# A nanobody interface with an HscB C-terminal domain protein

The target is a Bacteroidota protein containing the C-terminal domain of HscB, a co-chaperone in iron-sulfur cluster assembly. The sequence shown may be only part of the protein.

Target sequence: MNEFTDTNMGNYFELYEMPVSFHPDAAAVKQKFYALSKQFHPDRFAQAEESTKAEALQKAAMNNEAFKILGDPDKTMAYILRINHLLEEEEKYNLPPEFLMEMMELNEAVSDYEDDPDNTLFKNQAEQELSAQLDSWNNELAPLLSEFEKEGSGKDILIKIKDFYFRKKYLLRIRERLTTFASR

The binder is a nanobody, and both chains are numbered sequentially, without an antibody numbering scheme.

Starting nanobody: QVQLQESGGGSVQAGGSLKLSCAASGRTRPFVTMGWFRQAPGQDREFVATITRLGGTNYADSVKGRFTISRDNAKNTGYLQMNSLKPEDTAVYYCAASNLDVDYNEDYFSYWGQGTQVTVSS

Predicted complex (target, then binder):
């Protein structure tokens, strides 16, 4: 299922009666998920009219999707950006040149490993560089998330967070390349 | 010195096919990304397709389903199979390469070929 094709599913934070957060409380999300799963369970609607059954099925599907999205920080970030109209489907985002320059060392480390797969030093170096880039990403993002929580849904902060969303999307693409190669 | 050399351009009727090749010389390590861009007269250069070392591809919407990018890392060569060609595909086609895992933005590519002309007649 492509998360970006279901913008009409409504607001999942409203469904769960929670404030918008990049790190929603996991216990609260789980509690709401189970409560709504019971409320819209098919057994409760076995004798209902077809329109009522259809509405219950739609609510159950929305609940399942909300649980998946709000249980994953990367999916939650994309969702928040999407509901604020800052993220388009298949959006082509231009990464800052400074970030791409920082990525040169990571790309070279991964290529060194791919060229010499039995060299454990190259594998370790590639993994360490990726981990360092993800740590740097987290450290730089943290103050923006704190400011968003204080200011609410300010568009200026979300635009900065959008840049970090695409930076991590790049890093995750490199991670997938590395883990796929290592499992061969 | 690294050089990219395109070949396989030419003239073809609408609906026809061509296969472009891009041979890299002066380098033994396969590029992280190889790509194709094109420039029609009076237009900006535009993205066509990219392929990574492990075969991940990305295509411009205008060519999806008609063009296929591929590569042979042992020969350090990239290919663009162009099917169902239209007059709008007429352009100089440029091979490009990068040591970064990148796509669509021409500014991310450090190595460029001289270009090969593709002309599609109606």

The site on the target is mostly helical. One stretch runs from hydrophobic Leu100, Met103 and Met104 to acidic Glu108, Asp112, Glu114 and Asp115. Another carries Tyr170, Ile174, Phe181 and the basic pair Arg173 and Arg177. A loop from Lys92 to Leu95 borders them.

Every structure and outcome here is a prediction, with no binding measurements behind it. Each variant is compared with the template, the best design up to that point.

## CDR1 and CDR3

Arg29Lys/Tyr104Arg makes predicted binding much weaker. In the template, Arg29 of CDR1 forms salt bridges with the target's Asp112 and Asp115, while Tyr104 of CDR3 lies against Lys92 and Tyr93 in the target loop. Lysine keeps the charge but has fewer hydrogen-bond donors, and arginine at 104 would put a positive charge near Lys92. Either could hurt, but the variant has no reliable pose to examine.

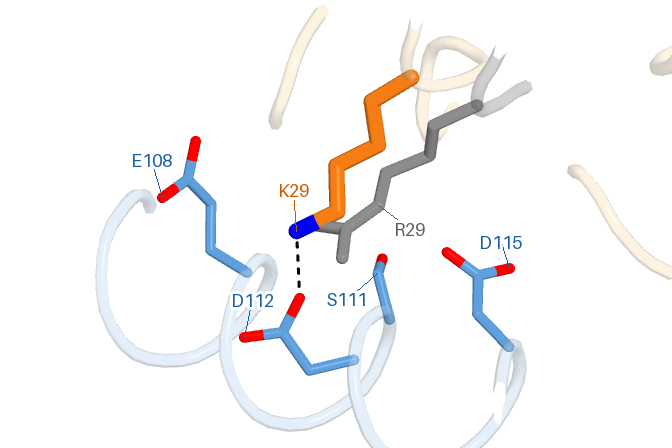
Arg29Lys near the target's Asp112 and Asp115, with the old side chain in gray, the new one in orange and target residues in blue. Each close-up shows one of several predicted models, with close polar atoms joined by dashes; only those that persist from model to model count as bonds in the text.

With Val32Leu, predicted binding is weaker. The binder's Val32 only grazes the target's Asn107, Ser111 and Arg177, yet one extra carbon leaves the complex without a dependable pose. Space here may be limited.

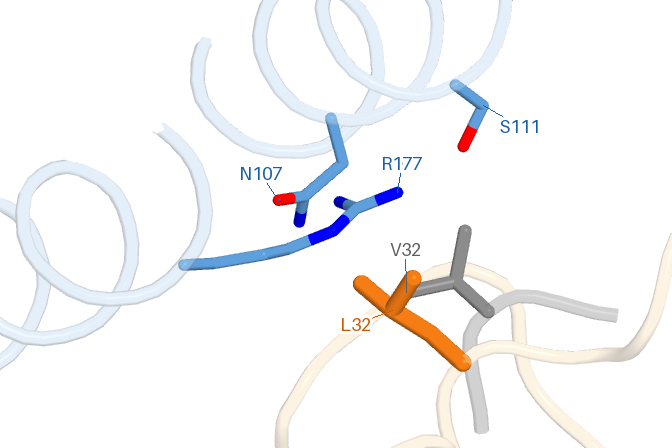
Val32Leu beside the target's Asn107, Ser111 and Arg177.

Asn99Arg/Leu100Phe greatly weakens predicted binding. In the template's CDR3, Asn99 hardly reaches the target's Asn107, whereas Leu100 rests on Met104 and Asn107. Both replacements add bulk and the pose becomes uncertain, so this variant alone cannot tell us which is responsible.

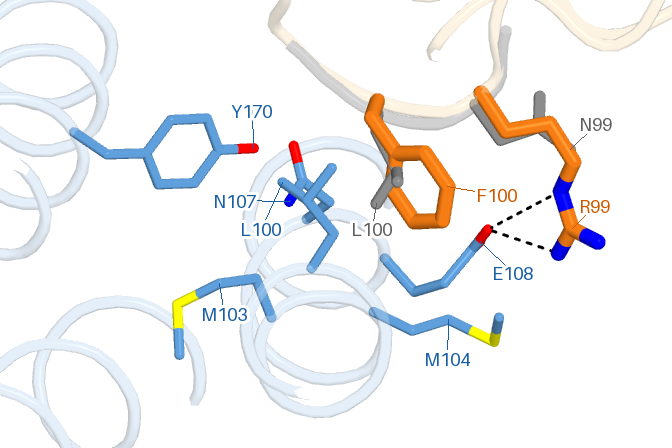
Asn99Arg/Leu100Phe with the target's Met103, Met104, Asn107 and Glu108.

## The binder's aspartates and the target's arginines

Predicted binding is far weaker for Asp101Arg/Asp103Asn. The binder's Asp101 normally forms salt bridges with the target's Arg173 and Arg177, touches Ile174, and uses its backbone to hydrogen-bond with Asn107, Tyr170 and Arg173. Its neighbor Asp103 also pairs with Arg173. Removing two negative charges and adding a positive one probably turns attraction into repulsion, and no convincing pose emerges.

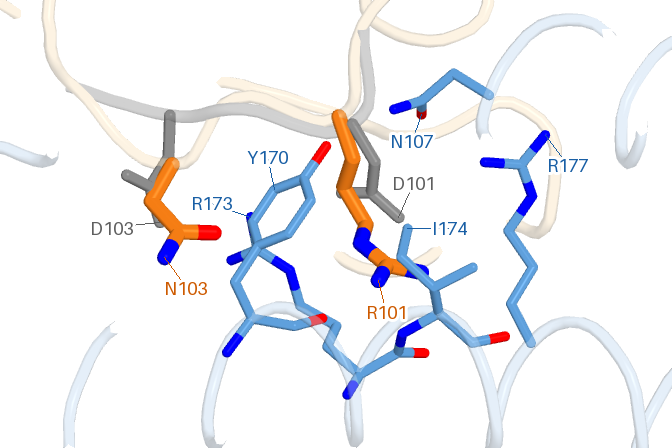
Asp101Arg/Asp103Asn laid onto the template's pose, near the target's Arg173 and Arg177.

Asp101Gly/Tyr108Met also gives much weaker predicted binding, with no settled pose. Glycine cannot make the salt bridges of Asp101 and may loosen CDR3. Methionine lacks the ring and hydroxyl of the binder's Tyr108, which contacts the target's Leu100 and hydrogen-bonds to the backbone of Leu95. The two losses cannot be separated.

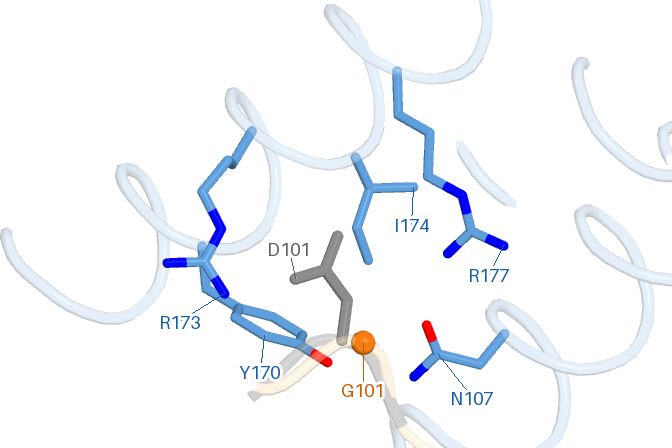
Asp101Gly among the target's Tyr170, Arg173, Ile174 and Arg177.

## Around the target's Asn107 and Glu108

Asn99Arg alone leaves predicted binding about the same. The longer side chain reaches the target's Met104 and forms a salt bridge with Glu108. The binder's Arg29 also picks up Glu108 but gives up Ser111 and Asp115, so gains and losses may cancel. Since arginine is tolerated, phenylalanine at 100 becomes the likelier problem in Asn99Arg/Leu100Phe.

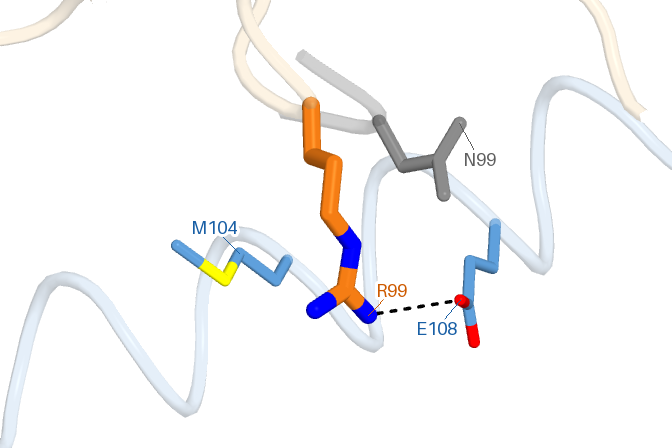
Asn99Arg with the target's Met104 and Glu108.

Val32Ala/Asn99Arg gives stronger predicted binding. Arg99 again engages the target's Met104 and Glu108, and the binder's Arg27 and Arg29 gather around Glu108 too, although Arg29 lets go of Ser111 and Asp115. Ala32 makes no lasting contact. Because Asn99Arg alone was neutral, alanine makes the difference, at least alongside Arg99, perhaps by giving the loops room to settle. This variant becomes the template.

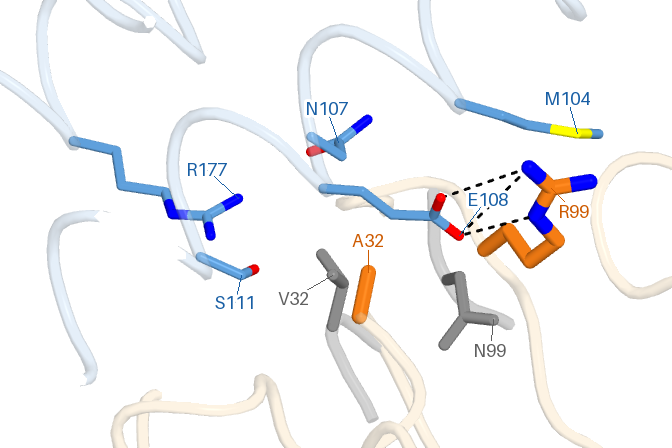
Val32Ala/Asn99Arg near the target's Met104, Asn107, Glu108 and Ser111.

## CDR2, CDR3 and the face around Arg177

For Arg53Lys/Asp101Phe, predicted binding is much weaker and the pose is unresolved. Arg53 of CDR2 hydrogen-bonds to the target's Ser111 and pairs with Glu114 and Asp115, though it sits close to the like-charged Arg177. Lysine preserves that charge. Phenylalanine at 101 is the more drastic change, placing a bulky, uncharged ring where two target arginines had an acidic partner, but it is not tested separately.

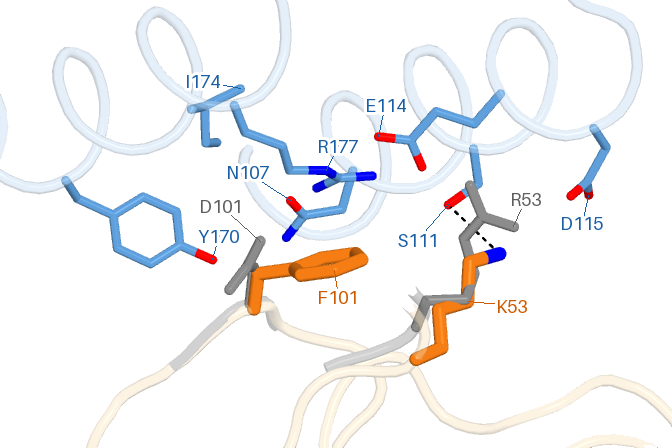
Arg53Lys/Asp101Phe with the target's Glu114, Asp115, Tyr170 and Arg177.

Leu100Val/Asp101Pro weakens predicted binding, though a pose survives. The binder's Val100 touches the same target residues as the leucine did: Leu100, Met103 and Met104. Pro101 merely rests against Asn107, without the aspartate's salt bridges or backbone hydrogen bonds, and the binder's Asp103 loses Arg173 as well. Proline has neither a charge nor a backbone NH, so the loss of this polar network is the likely cost.

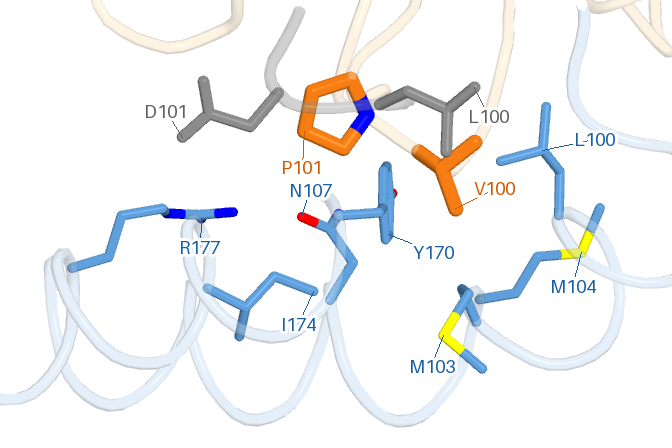
Leu100Val/Asp101Pro beside the target's Met103, Met104, Asn107 and Arg177.

Predicted binding is stronger with Arg53Thr/Leu54Val. Thr53 gives up the arginine's salt bridges but hydrogen-bonds to both Glu114 and Arg177 of the target. A neutral hydroxyl suits a spot between opposite charges, and it removes the positive charge that lay near Arg177. Where Leu54 touched Glu114, Val54 nestles against Arg177, Thr180 and Phe181, a better setting for a nonpolar group. The binder's Arg29 also regains Ser111 and Asp115. Either replacement could drive the gain, and both enter the template.

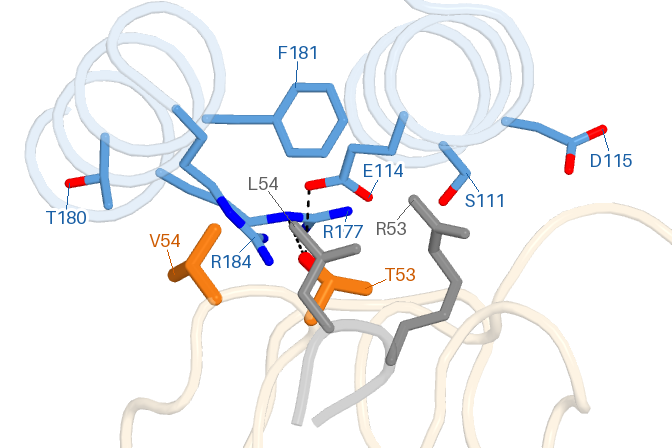
Arg53Thr/Leu54Val with the target's Glu114, Arg177, Thr180 and Phe181.

## The helical surface around Met104

Leu100Tyr makes predicted binding far weaker. The binder's leucine fits against the target's Leu100, Met103, Met104 and Asn107, whereas tyrosine yields no trustworthy pose. Together with the earlier phenylalanine variant, this suggests that the patch accommodates an aliphatic side chain better than a large, rigid ring.

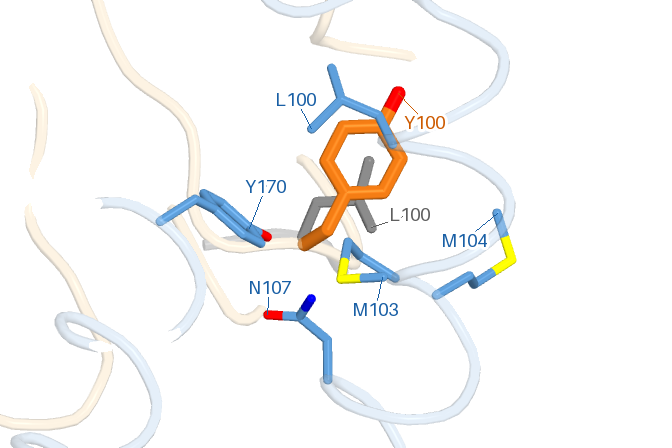
The binder's Leu100Tyr facing the target's Leu100, Met103, Met104 and Asn107.

Ala32Thr/Arg99Met brings a large drop in predicted binding. Thr32 gains a hydrogen bond to the target's Ser111, but the binder's Pro30 loses its backbone bond to that residue. Met99 only brushes Asn107, abandoning Met104 and Glu108, and the binder's Arg27 also leaves Glu108. Renewed crowding at 32 and the missing charge at 99 may both contribute.

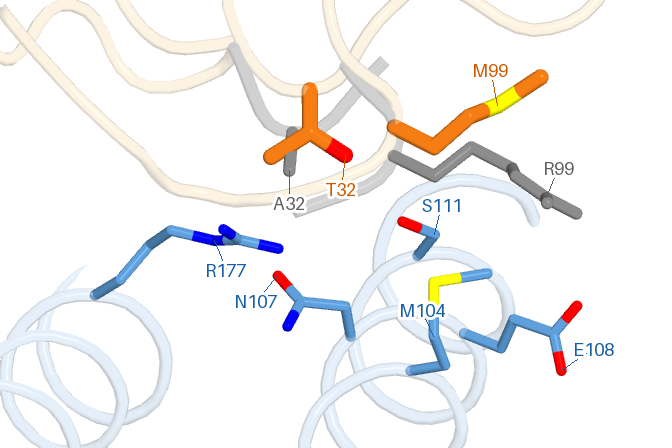
Ala32Thr/Arg99Met near the target's Met104, Glu108 and Ser111.

With Arg99Asp/Leu100Ile, predicted binding is weaker. Asp99 scarcely touches the target, and the salt bridges from binder positions 27, 29 and 99 to Glu108 all disappear, as might be expected with an acid in place of the arginine. Ile100 keeps the target's Met104 and Asn107 but misses its Leu100 and Met103. The drop is smaller than in the preceding variant despite the charge reversal, which hints that Thr32 carried part of that penalty.

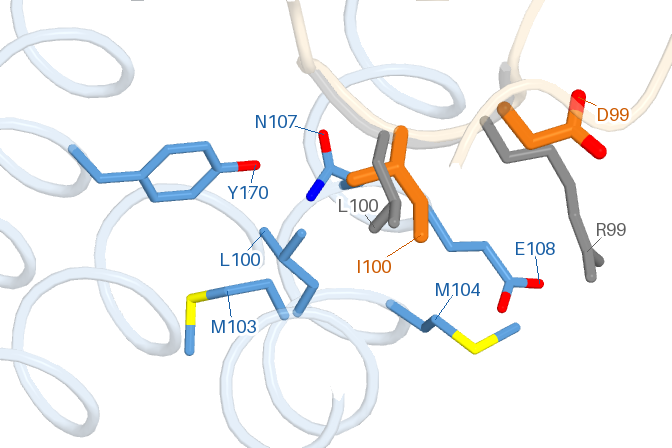
Arg99Asp/Leu100Ile with the target's Met103, Met104, Asn107 and Glu108.

## The edges of CDR2 and CDR1

Thr52Asn strengthens predicted binding and joins the template. Neither side chain makes a persistent contact with the target, so the contacts do not explain the gain. An effect on the shape of CDR2 is possible.

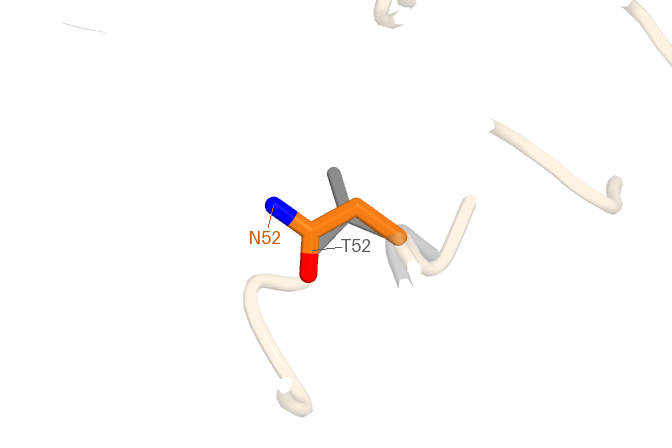
Thr52Asn, with no target residue close enough to be drawn.

Arg27Lys leaves predicted binding essentially unchanged, and the template keeps its arginine. Lysine does not maintain the salt bridge to the target's Glu108, and a few other contacts shift. That bridge appears dispensable, perhaps because the binder's Arg29 and Arg99 already pair with the same glutamate.

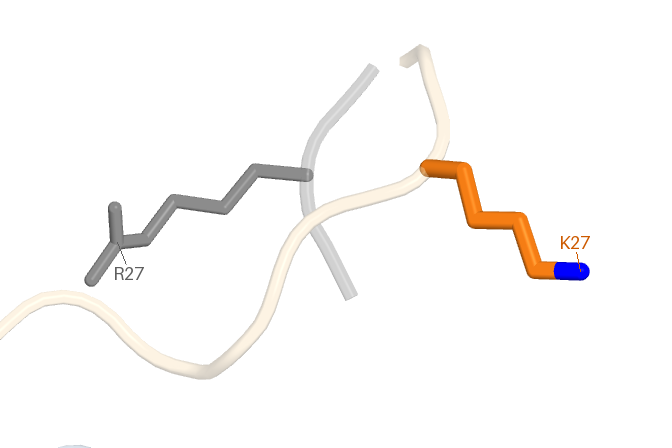
Arg27Lys with the template laid onto the variant's pose, and no target residue near enough to show.

## Position 99 and its surroundings

Predicted binding is much weaker for Arg99Asp/Asp101Phe, which has no credible pose. The template's Arg99 pairs with the target's Glu108, and its Asp101 with Arg173 and Arg177. The variant forfeits both matches, so moving the acid two places along CDR3 does not appear to preserve its role.

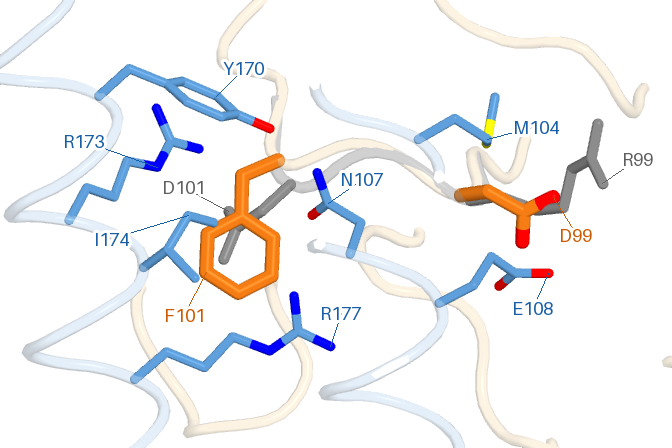
Arg99Asp/Asp101Phe laid onto the template's pose, near the target's Glu108, Arg173 and Arg177.

Ala32Phe/Arg99Asp likewise gives far weaker predicted binding and an uncertain pose. A ring replaces the methyl group that just reaches the target's Asn107, Ser111 and Arg177, while position 99 loses its charge match with Glu108. Asp99 still allowed a pose when paired with Ile100, so crowding by Phe32 probably adds to the damage.

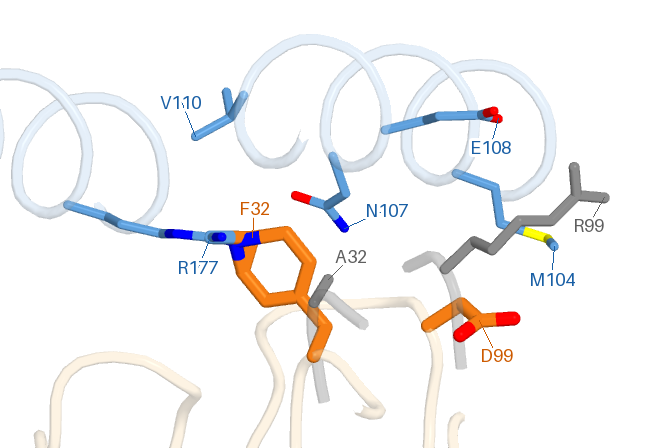
Ala32Phe/Arg99Asp beside the target's Asn107, Glu108, Val110 and Arg177.

## What the predictions favor at this site

The best design carries Val32Ala/Thr52Asn/Arg53Thr/Leu54Val/Asn99Arg. Its predicted binding is much stronger than that of the starting nanobody, and its interface is modelled with confidence.

Final nanobody: QVQLQESGGGSVQAGGSLKLSCAASGRTRPFATMGWFRQAPGQDREFVATINTVGGTNYADSVKGRFTISRDNAKNTGYLQMNSLKPEDTAVYYCAASRLDVDYNEDYFSYWGQGTQVTVSS

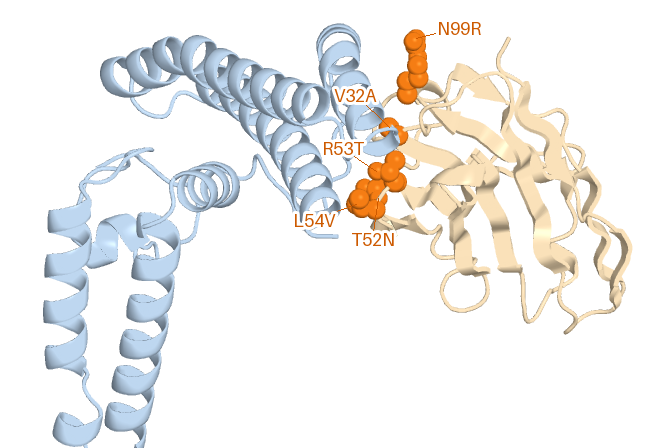
The final complex, with the target in pale blue, the binder in pale orange and side chains that differ from the start as orange spheres.

The predictions favor a CDR3 that matches three neighboring surfaces in turn: arginine at 99 for the target's Glu108, leucine at 100 for the patch around Met103 and Met104, and aspartate at 101 for Arg173 and Arg177. Every variant lacking Asp101 has weaker predicted binding, although each carries a second replacement. The binder's Asp103 adds a bridge to Arg173, and its Tyr104, Asn105 and Tyr108 contact the target's Lys92, Asn94 and Leu100, respectively, but none is tested alone.

In CDR1, the models retain Arg29 against the acidic helix, accept lysine or arginine at 27, and prefer a small alanine at 32. In CDR2, they favor a short polar residue at 53, between the target's Glu114 and Arg177, together with a compact hydrophobic residue at 54 against Phe181. Asparagine is preferred at 52 for reasons that remain unclear.

The changes to avoid, on these predictions, are added bulk at binder position 32, an aromatic ring at 100, an acid at 99, and loss of the acid at 101.